Reworking a Nanobody Loop by Loop Against Ribose 5-Phosphate Isomerase B

Second in the target's chain, on a strand, sits an arginine that dominates one side of the site studied here: several residues of the binder's third loop gather around its long, positively charged side chain. The target is ribose 5-phosphate isomerase B, a bacterial enzyme that interconverts ribose 5-phosphate and ribulose 5-phosphate. The binder is a nanobody, a single antibody domain that reaches its target mainly through three loops, CDR1, CDR2 and CDR3. No laboratory measurements stand behind what follows; the structures and the binding outcomes are all computed.

Target sequence: MRVAIGADHAGFALKRELAAYVRSLNHEVLDLGTHTEDPVDYTDYAEAAGRAILEGRSERGLLICGSGVGACVAANKLPGIRAGLCHDPYSARQGVEHDDMNVLVLGARVIGPALAQELVRIYLQASFSREERHRRRLEKVKALEKRFSPSSTLLTVER

Starting nanobody sequence: QVQLQESGGGLVQPGGSLRLSCAASGSVTNIGRMGWYRQDPGKGRELVALILRTGTLVYAGSVKGRFTISRDNAKNTVYLEMSSLKPEDTAVYYCNALQLLRGTDDAEFWGQGTQVTVSS

This is the structural model for those sequences.
Amino acid sequence: MRVAIGADHAGFALKRELAAYVRSLNHEVLDLGTHTEDPVDYTDYAEAAGRAILEGRSERGLLICGSGVGACVAANKLPGIRAGLCHDPYSARQGVEHDDMNVLVLGARVIGPALAQELVRIYLQASFSREERHRRRLEKVKALEKRFSPSSTLLTVER
Amino acid sequence: QVQLQESGGGLVQPGGSLRLSCAASGSVTNIGRMGWYRQDPGKGRELVALILRTGTLVYAGSVKGRFTISRDNAKNTVYLEMSSLKPEDTAVYYCNALQLLRGTDDAEFWGQGTQVTVSS
């Protein structure tokens, strides 16, 4: 699949390693930056990753920042984006399988590169389970999103 | 090279329905999205609806709940079911596709457009 990858300055080095790792797993990378030493805001990369997915340029996203908390919050403001801050194998897998998570967020100040590679592999190998229980709950999440975003709502329907 | 052919436009009364079709031909591999944009004279093209390779559907807020996009992969065809049509929906509707190429030099393709007119 094609994976959109973004990072601020704190995540730049880990982004570089993870981009190479994702390519080694036979996935394509859309590298959103940062590409320069200029100061950047994590919200810009969260938006870029979300737009890449919603515009059909990428299937999934990966965001790397200092803690990842702010990037995760920001990404979830885009209708149709389901971002998870996951620093353990269970959450990285279950987020995809049960909740159709489409953006993984990592904190470069929280985990090292070996664990980050493992989490990315698990995340990219997982698929949404499509079981009726999980589909029903996902539709409730989408309905909540619709209800609170009336003027610019993006709709997500999984088939 | 991808070629897009729209059909199904026409004149309809307010509250009516139409179904647009867009058939893709040529090198139809690795398409990241297909969908519909619309344009009033003298204005830019506005998103109406997209269907992504993942199956995700994206709608403009102005058509939410009234329009439904769908895809027939066997025919490389995308449909727009339009219901509860309003005079404001009058526009030329363009089919759009984005082909994902190596090195992220993605190619965008447009159909020639089909006129939809909603008038009493």

Residues are numbered sequentially along each chain, not by an antibody scheme. The arginine above is the target's R2. Nearby lie a second basic residue, R57, and the strand residues E28, L30 and D31. The other half of the site offers the acidic E55 and E59, a greasy patch at L54, and a strand running through L155, V157 and E158.

In the starting model, the binder's CDR3 covers R2: L100 rests against it, L101 bonds to it through its own backbone, and D106 forms a salt bridge with both R2 and R57. T104 lies against L30. From CDR2, L52 covers L54 and G56, R53 pairs with E59, and T54 also touches E59. From CDR1, R33 reaches the backbone of E55. Each variant below carries one swap on the template, meaning the best design so far, and a swap joins the template only if the variant is predicted to improve on it.

The first variant is R102N, in the binder's CDR3. R102 makes only glancing contact with the target's E28, and the swap replaces a long, positively charged side chain with a shorter, neutral one. The variant is far less likely to bind, by the model, so the template keeps R102. No trustworthy placement emerges for N102. Losing a positive charge near an acidic residue may contribute, but so slight a contact does not explain so large a drop.

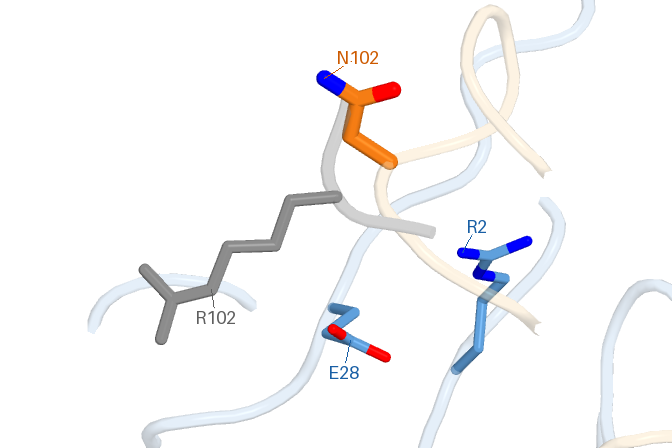
Close-up of R102N, with the old side chain gray, the new one orange, and the target's R2 and E28 blue. Here and below, any dashes link polar atoms that lie close in one sampled model; the discussion ignores those that don't recur across predictions.

Next comes D106K, also in CDR3. D106 holds the salt bridge with the target's R2 and R57, and lysine reverses its charge. This variant ranks far lower in the predictions, and D106 stays. The model cannot place K106 with confidence. The likely reason is charge: a positive side chain would face two positive arginines.

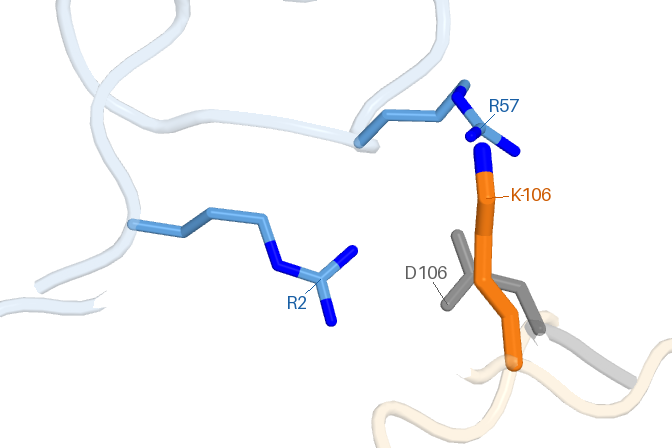
Close-up of D106K, laid onto the earlier design's pose, with the target's R2 and R57.

In CDR2, T54 sits against the target's E59. The variant T54A trims this small polar side chain to a smaller, nonpolar one. The result is a large predicted loss, and the template is unchanged. A54 has no reliable modelled position. Alanine gives up the hydroxyl group and some contact surface, which may matter beside a charged residue, though the size of the loss goes beyond what one contact accounts for.

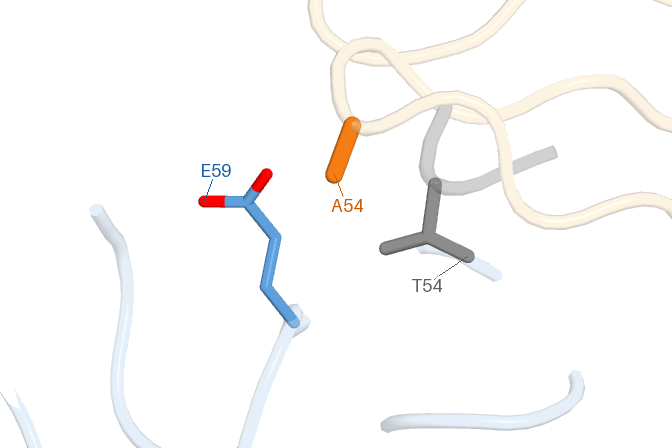
Close-up of T54A beside the target's E59.

One position earlier in CDR2, R53 forms a salt bridge with the same E59. R53N puts a shorter, uncharged side chain there. The variant is less likely to bind, by the model, and the template keeps R53. The placement of N53 is uncertain, but asparagine has no charge with which to answer E59, which probably explains at least part of the loss.

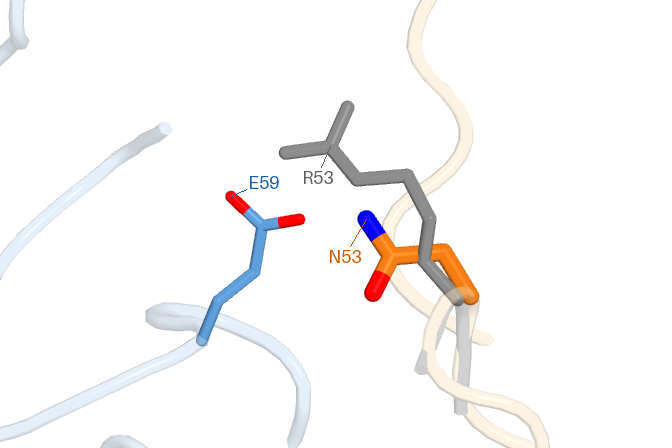
Close-up of R53N beside the target's E59.

T54 comes up again, this time as T54Y, which replaces the small side chain against E59 with a large aromatic one that still carries a hydroxyl. It ranks far lower, by the model, and T54 remains. Again the model finds no pose it can trust. Bulk is the plausible culprit, since tyrosine keeps a polar group but needs much more room.

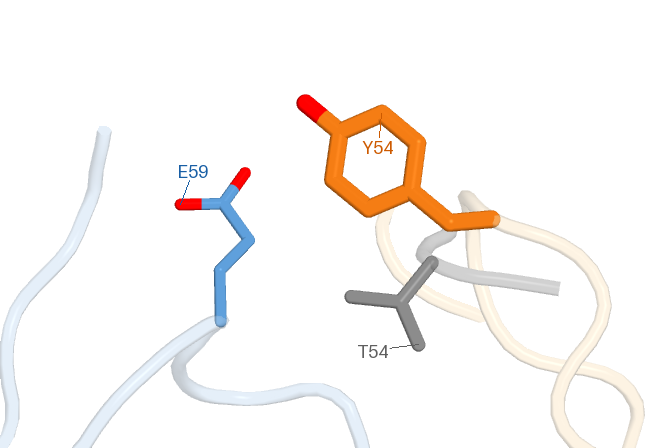
Close-up of T54Y beside the target's E59.

L52, in CDR2, covers the target's L54 and G56. L52Q keeps a side chain of roughly similar size but makes it polar. A large predicted loss follows, and the template keeps L52. Q52 cannot be placed with confidence. The change in polarity suggests why: glutamine is a poorer partner than leucine for a greasy surface such as L54.

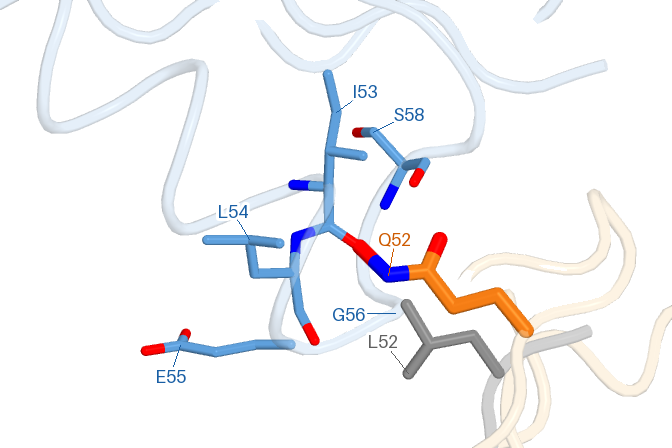
Close-up of L52Q near the target's I53, L54, E55, G56 and S58.

D106E returns to the salt bridge with the target's R2 and R57, keeping the negative charge and lengthening the side chain. The variant is more likely to bind, by the model, so E106 enters the template. E106 keeps the salt bridge to both arginines and now also lies against R57, while the neighboring D105 gains a hydrogen bond to R2 through its own backbone. The longer acid probably fits this pair of arginines better.

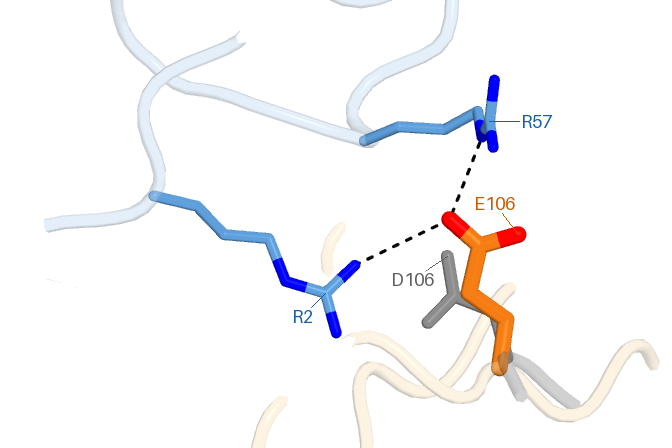
Close-up of D106E with the target's R2 and R57.

At R53, still paired with the target's E59, R53K exchanges one positively charged side chain for another. A predicted gain results, and the template now carries D106E+R53K. Oddly, K53 has only a faint contact with E59 in this model, where arginine had a salt bridge. The charge that suits E59 is kept, but the contacts do not explain the improvement.

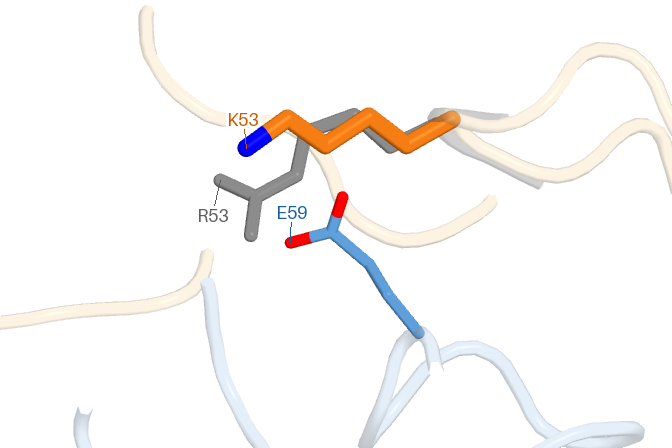
Close-up of R53K beside the target's E59.

E106, now in the template, forms the salt bridge with R2 and R57 and rests against R57. E106L replaces the acid with a greasy side chain that has no charge. This variant ranks lower in the predictions, and E106 stays. L106 still lies against R57, and the backbone of T104 gains a hydrogen bond to R2, yet the salt bridge is gone. Its loss is the likely reason, as packing alone does not make up for it.

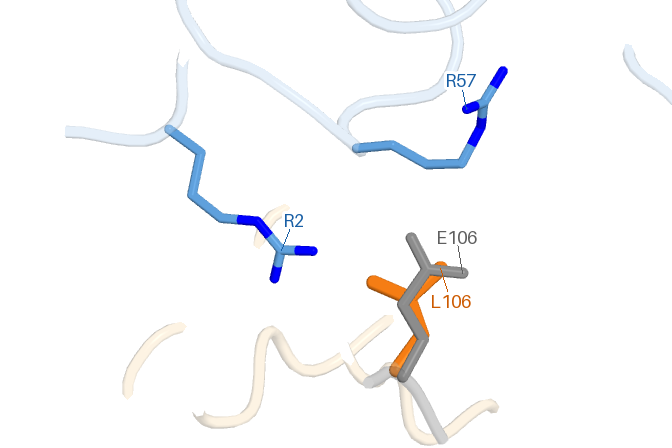
Close-up of E106L with the target's R2 and R57.

T54N revisits the CDR2 threonine that touches the target's E59, bringing in a slightly larger side chain that is still polar and uncharged. The prediction hardly moves, and the template keeps T54. N54 leaves E59 and brushes R159 instead. Elsewhere, the backbone of G61 pairs with that of the target's T153, and a backbone hydrogen bond to R2 passes from G103 to T104. These gains and losses may roughly cancel.

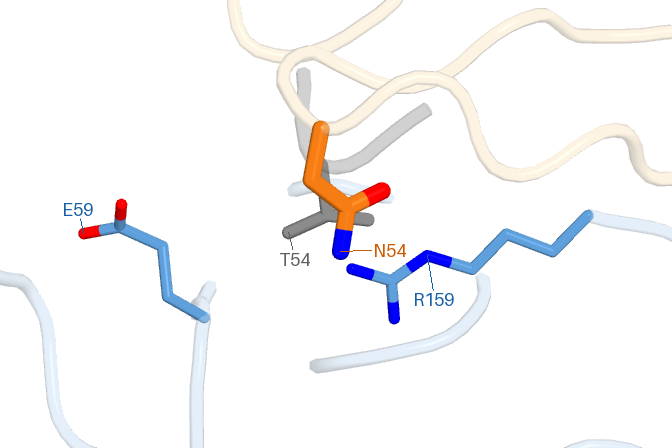
Close-up of T54N near the target's E59 and R159.

Further along CDR2, V58 lies against the target's V157. V58I adds a little more greasy surface to the same kind of side chain. By the model, the variant is about as likely to bind as the template, which stays as it is. I58 touches L155 as well as V157. The extra contact suits this nonpolar strand, but it brings no clear predicted benefit.

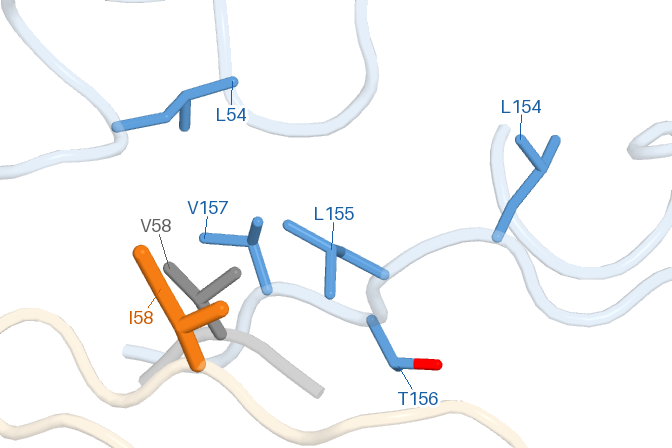
Close-up of V58I near the target's L54, L154, L155, T156 and V157.

In CDR3, L100 rests against the target's R2. L100P substitutes proline, whose ring stiffens the chain. The variant is far less likely to bind, by the model, and L100 remains. P100 gets no dependable placement. Proline's rigidity may disturb a loop whose neighbors bond to R2 through their backbones, though this is only an inference.

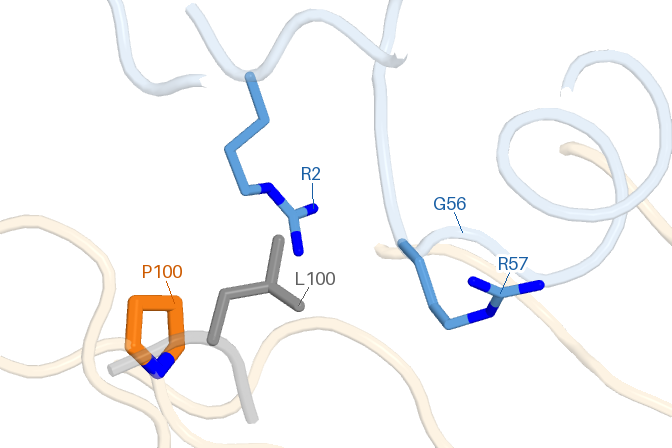
Close-up of L100P near the target's R2, G56 and R57.

L57, in CDR2, pairs backbone to backbone with the target's E158 and also lies against it. L57F swaps one nonpolar side chain for a larger, aromatic one. There is no real change in the prediction, and the template keeps L57. F57 turns up against R159, and the contacts with E158 no longer appear. An aromatic ring can sit well against an arginine, which may offset what is lost.

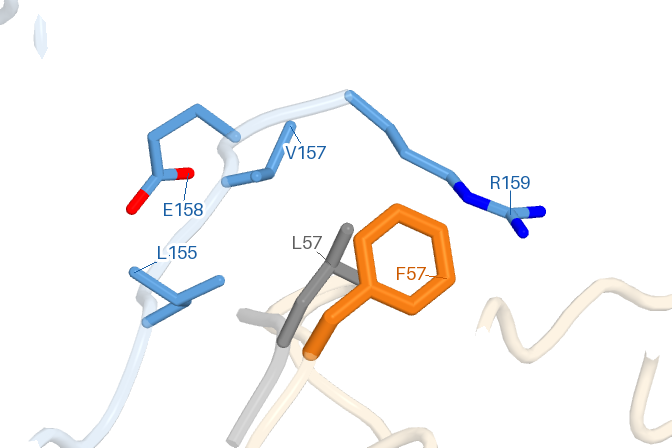
Close-up of L57F near the target's L155, V157, E158 and R159.

T104, in CDR3, lies against the target's L30. T104F installs a large aromatic side chain. It is less likely to bind, by the model, so T104 stays. F104 touches more of the target, namely R2, E28, V29 and L30, but G103 and D105 lose their backbone hydrogen bonds to R2, and E106 no longer rests against R57. The bulky ring seems to cost the loop more than it adds.

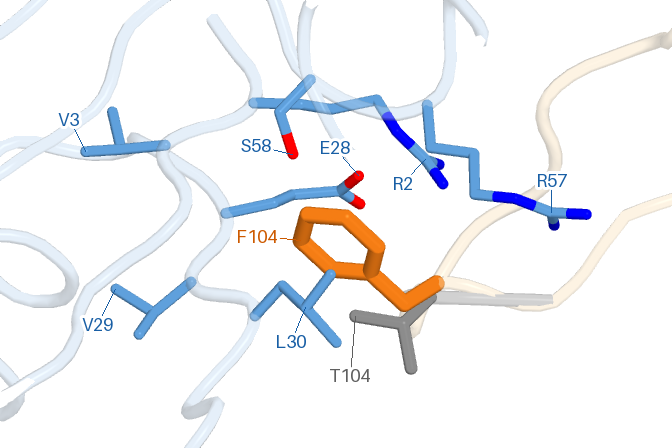
Close-up of T104F near the target's R2, E28, V29, L30, R57 and S58.

E106W brings a large aromatic, uncharged side chain to the position that forms the salt bridge with R2 and R57. A large predicted loss follows, and the template keeps E106. W106 has no confident position in the model. Both the missing negative charge and the added bulk could be to blame, and this variant cannot separate them.

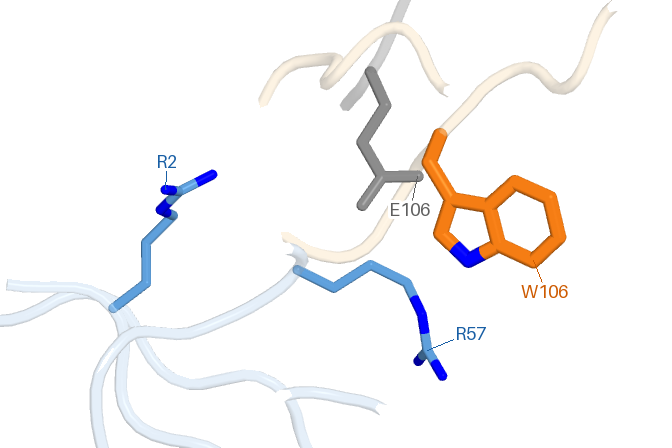
Close-up of E106W with the target's R2 and R57.

In CDR1, the side chain of R33 hydrogen-bonds to the backbone of the target's E55. R33K keeps the positive charge on a differently shaped side chain. The variant ranks lower, by the model, and R33 remains. K33 only grazes E55 and G56, and the hydrogen bond is missing. Since the charge is unchanged, the lost bond is the likelier cause.

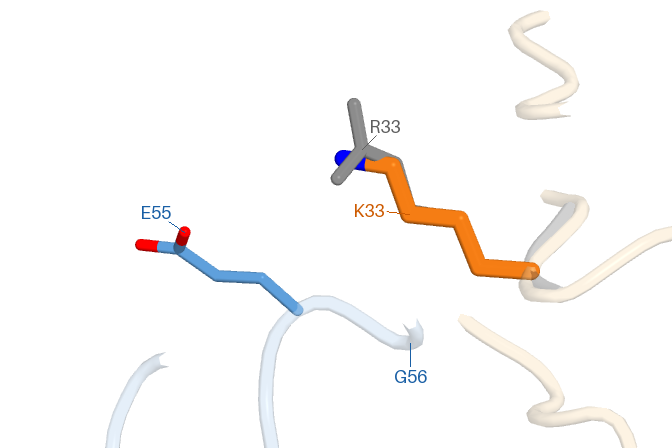
Close-up of R33K near the target's E55 and G56.

T104E returns to the CDR3 residue lying against the target's L30, replacing threonine with a longer, negatively charged side chain. This brings a predicted gain, and the template becomes D106E+R53K+T104E. E104 still touches L30, and its side chain now hydrogen-bonds to the backbone of D31. E106 loses its packing against R57 but keeps its salt bridge. The new hydrogen bond probably accounts for some of the gain.

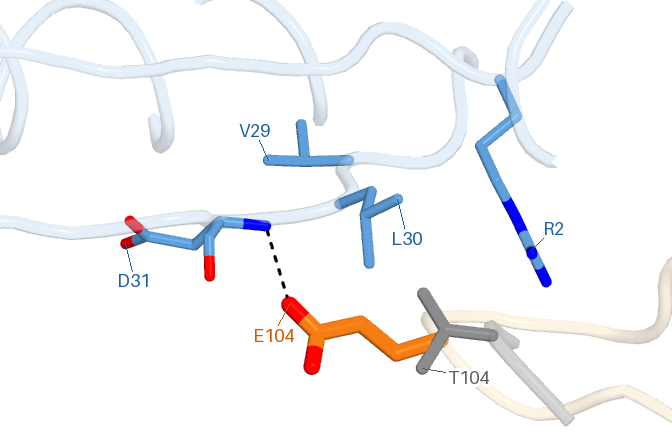
Close-up of T104E near the target's R2, V29, L30 and D31.

L52E comes back to the CDR2 leucine, which in this template covers the target's L54, and gives it a negative charge. The variant ranks far lower in the predictions, and L52 stays. E52 cannot be placed with confidence. A charged side chain is a poor match for greasy L54, and the acidic E55 next door may make matters worse.

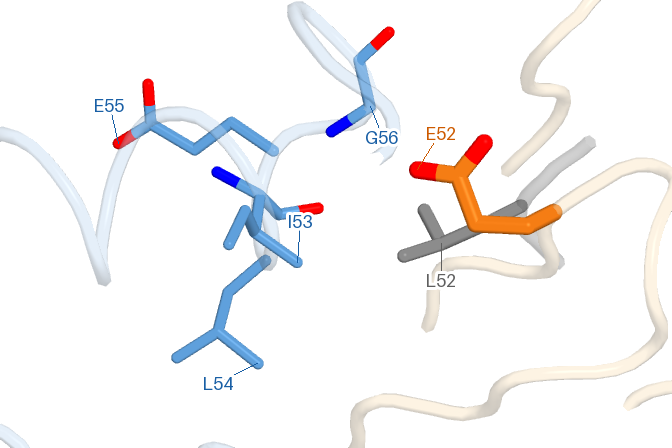
Close-up of L52E, laid onto the earlier design's pose, near the target's I53, L54, E55 and G56.

The best design overall is therefore the start with D106E+R53K+T104E, and it is far more likely to bind than the start, by the model.

Final nanobody sequence: QVQLQESGGGLVQPGGSLRLSCAASGSVTNIGRMGWYRQDPGKGRELVALILKTGTLVYAGSVKGRFTISRDNAKNTVYLEMSSLKPEDTAVYYCNALQLLRGEDEAEFWGQGTQVTVSS

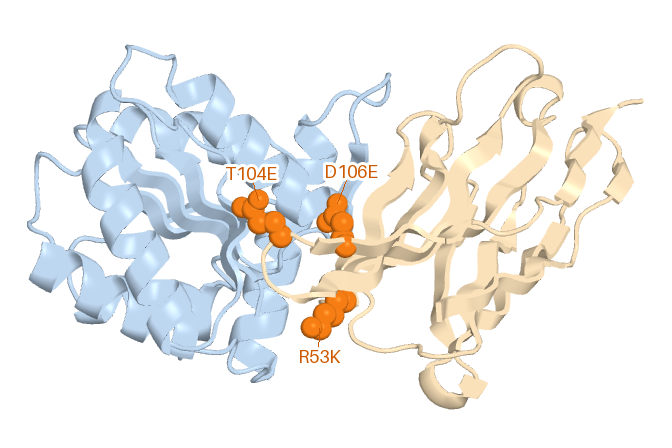
The whole final complex, with the target pale blue, the binder pale orange, and the side chains that differ from the start as orange spheres.

In this final model, K53 does form a salt bridge with E59, firmer than the faint contact seen when it first appeared. Each of the three swaps was tried on the template of its moment, so how much each would give alone in the start is known only for D106E.

What does this target want from a binder? Around R2 and R57, the predictions favor a negative charge at position 106, with glutamate ahead of aspartate; lysine, leucine and tryptophan all fall behind. At 104, beside L30 and D31, they favor glutamate over threonine, while phenylalanine loses ground despite its wider contact. Proline is best avoided at 100, and R102 is best kept, although its contacts do not say why.

Facing E59, position 53 calls for a positive charge, with lysine ahead of arginine and neutral asparagine behind. Position 54 favors a small polar side chain: threonine and asparagine come out about even, while alanine and tyrosine do much worse, though those two were tried in the starting design rather than the later template. Position 52 needs a greasy side chain over L54, since both glutamine and glutamate bring large predicted losses. At 33, arginine is preferred to lysine, so positive charge alone is not enough there. Along the strand of L155, V157 and E158, positions 57 and 58 tolerate a larger nonpolar side chain but gain nothing clear from it. Overall, the predictions favor matching charge at the arginines and E59, keeping leucine over L54, and not counting on added bulk to improve binding.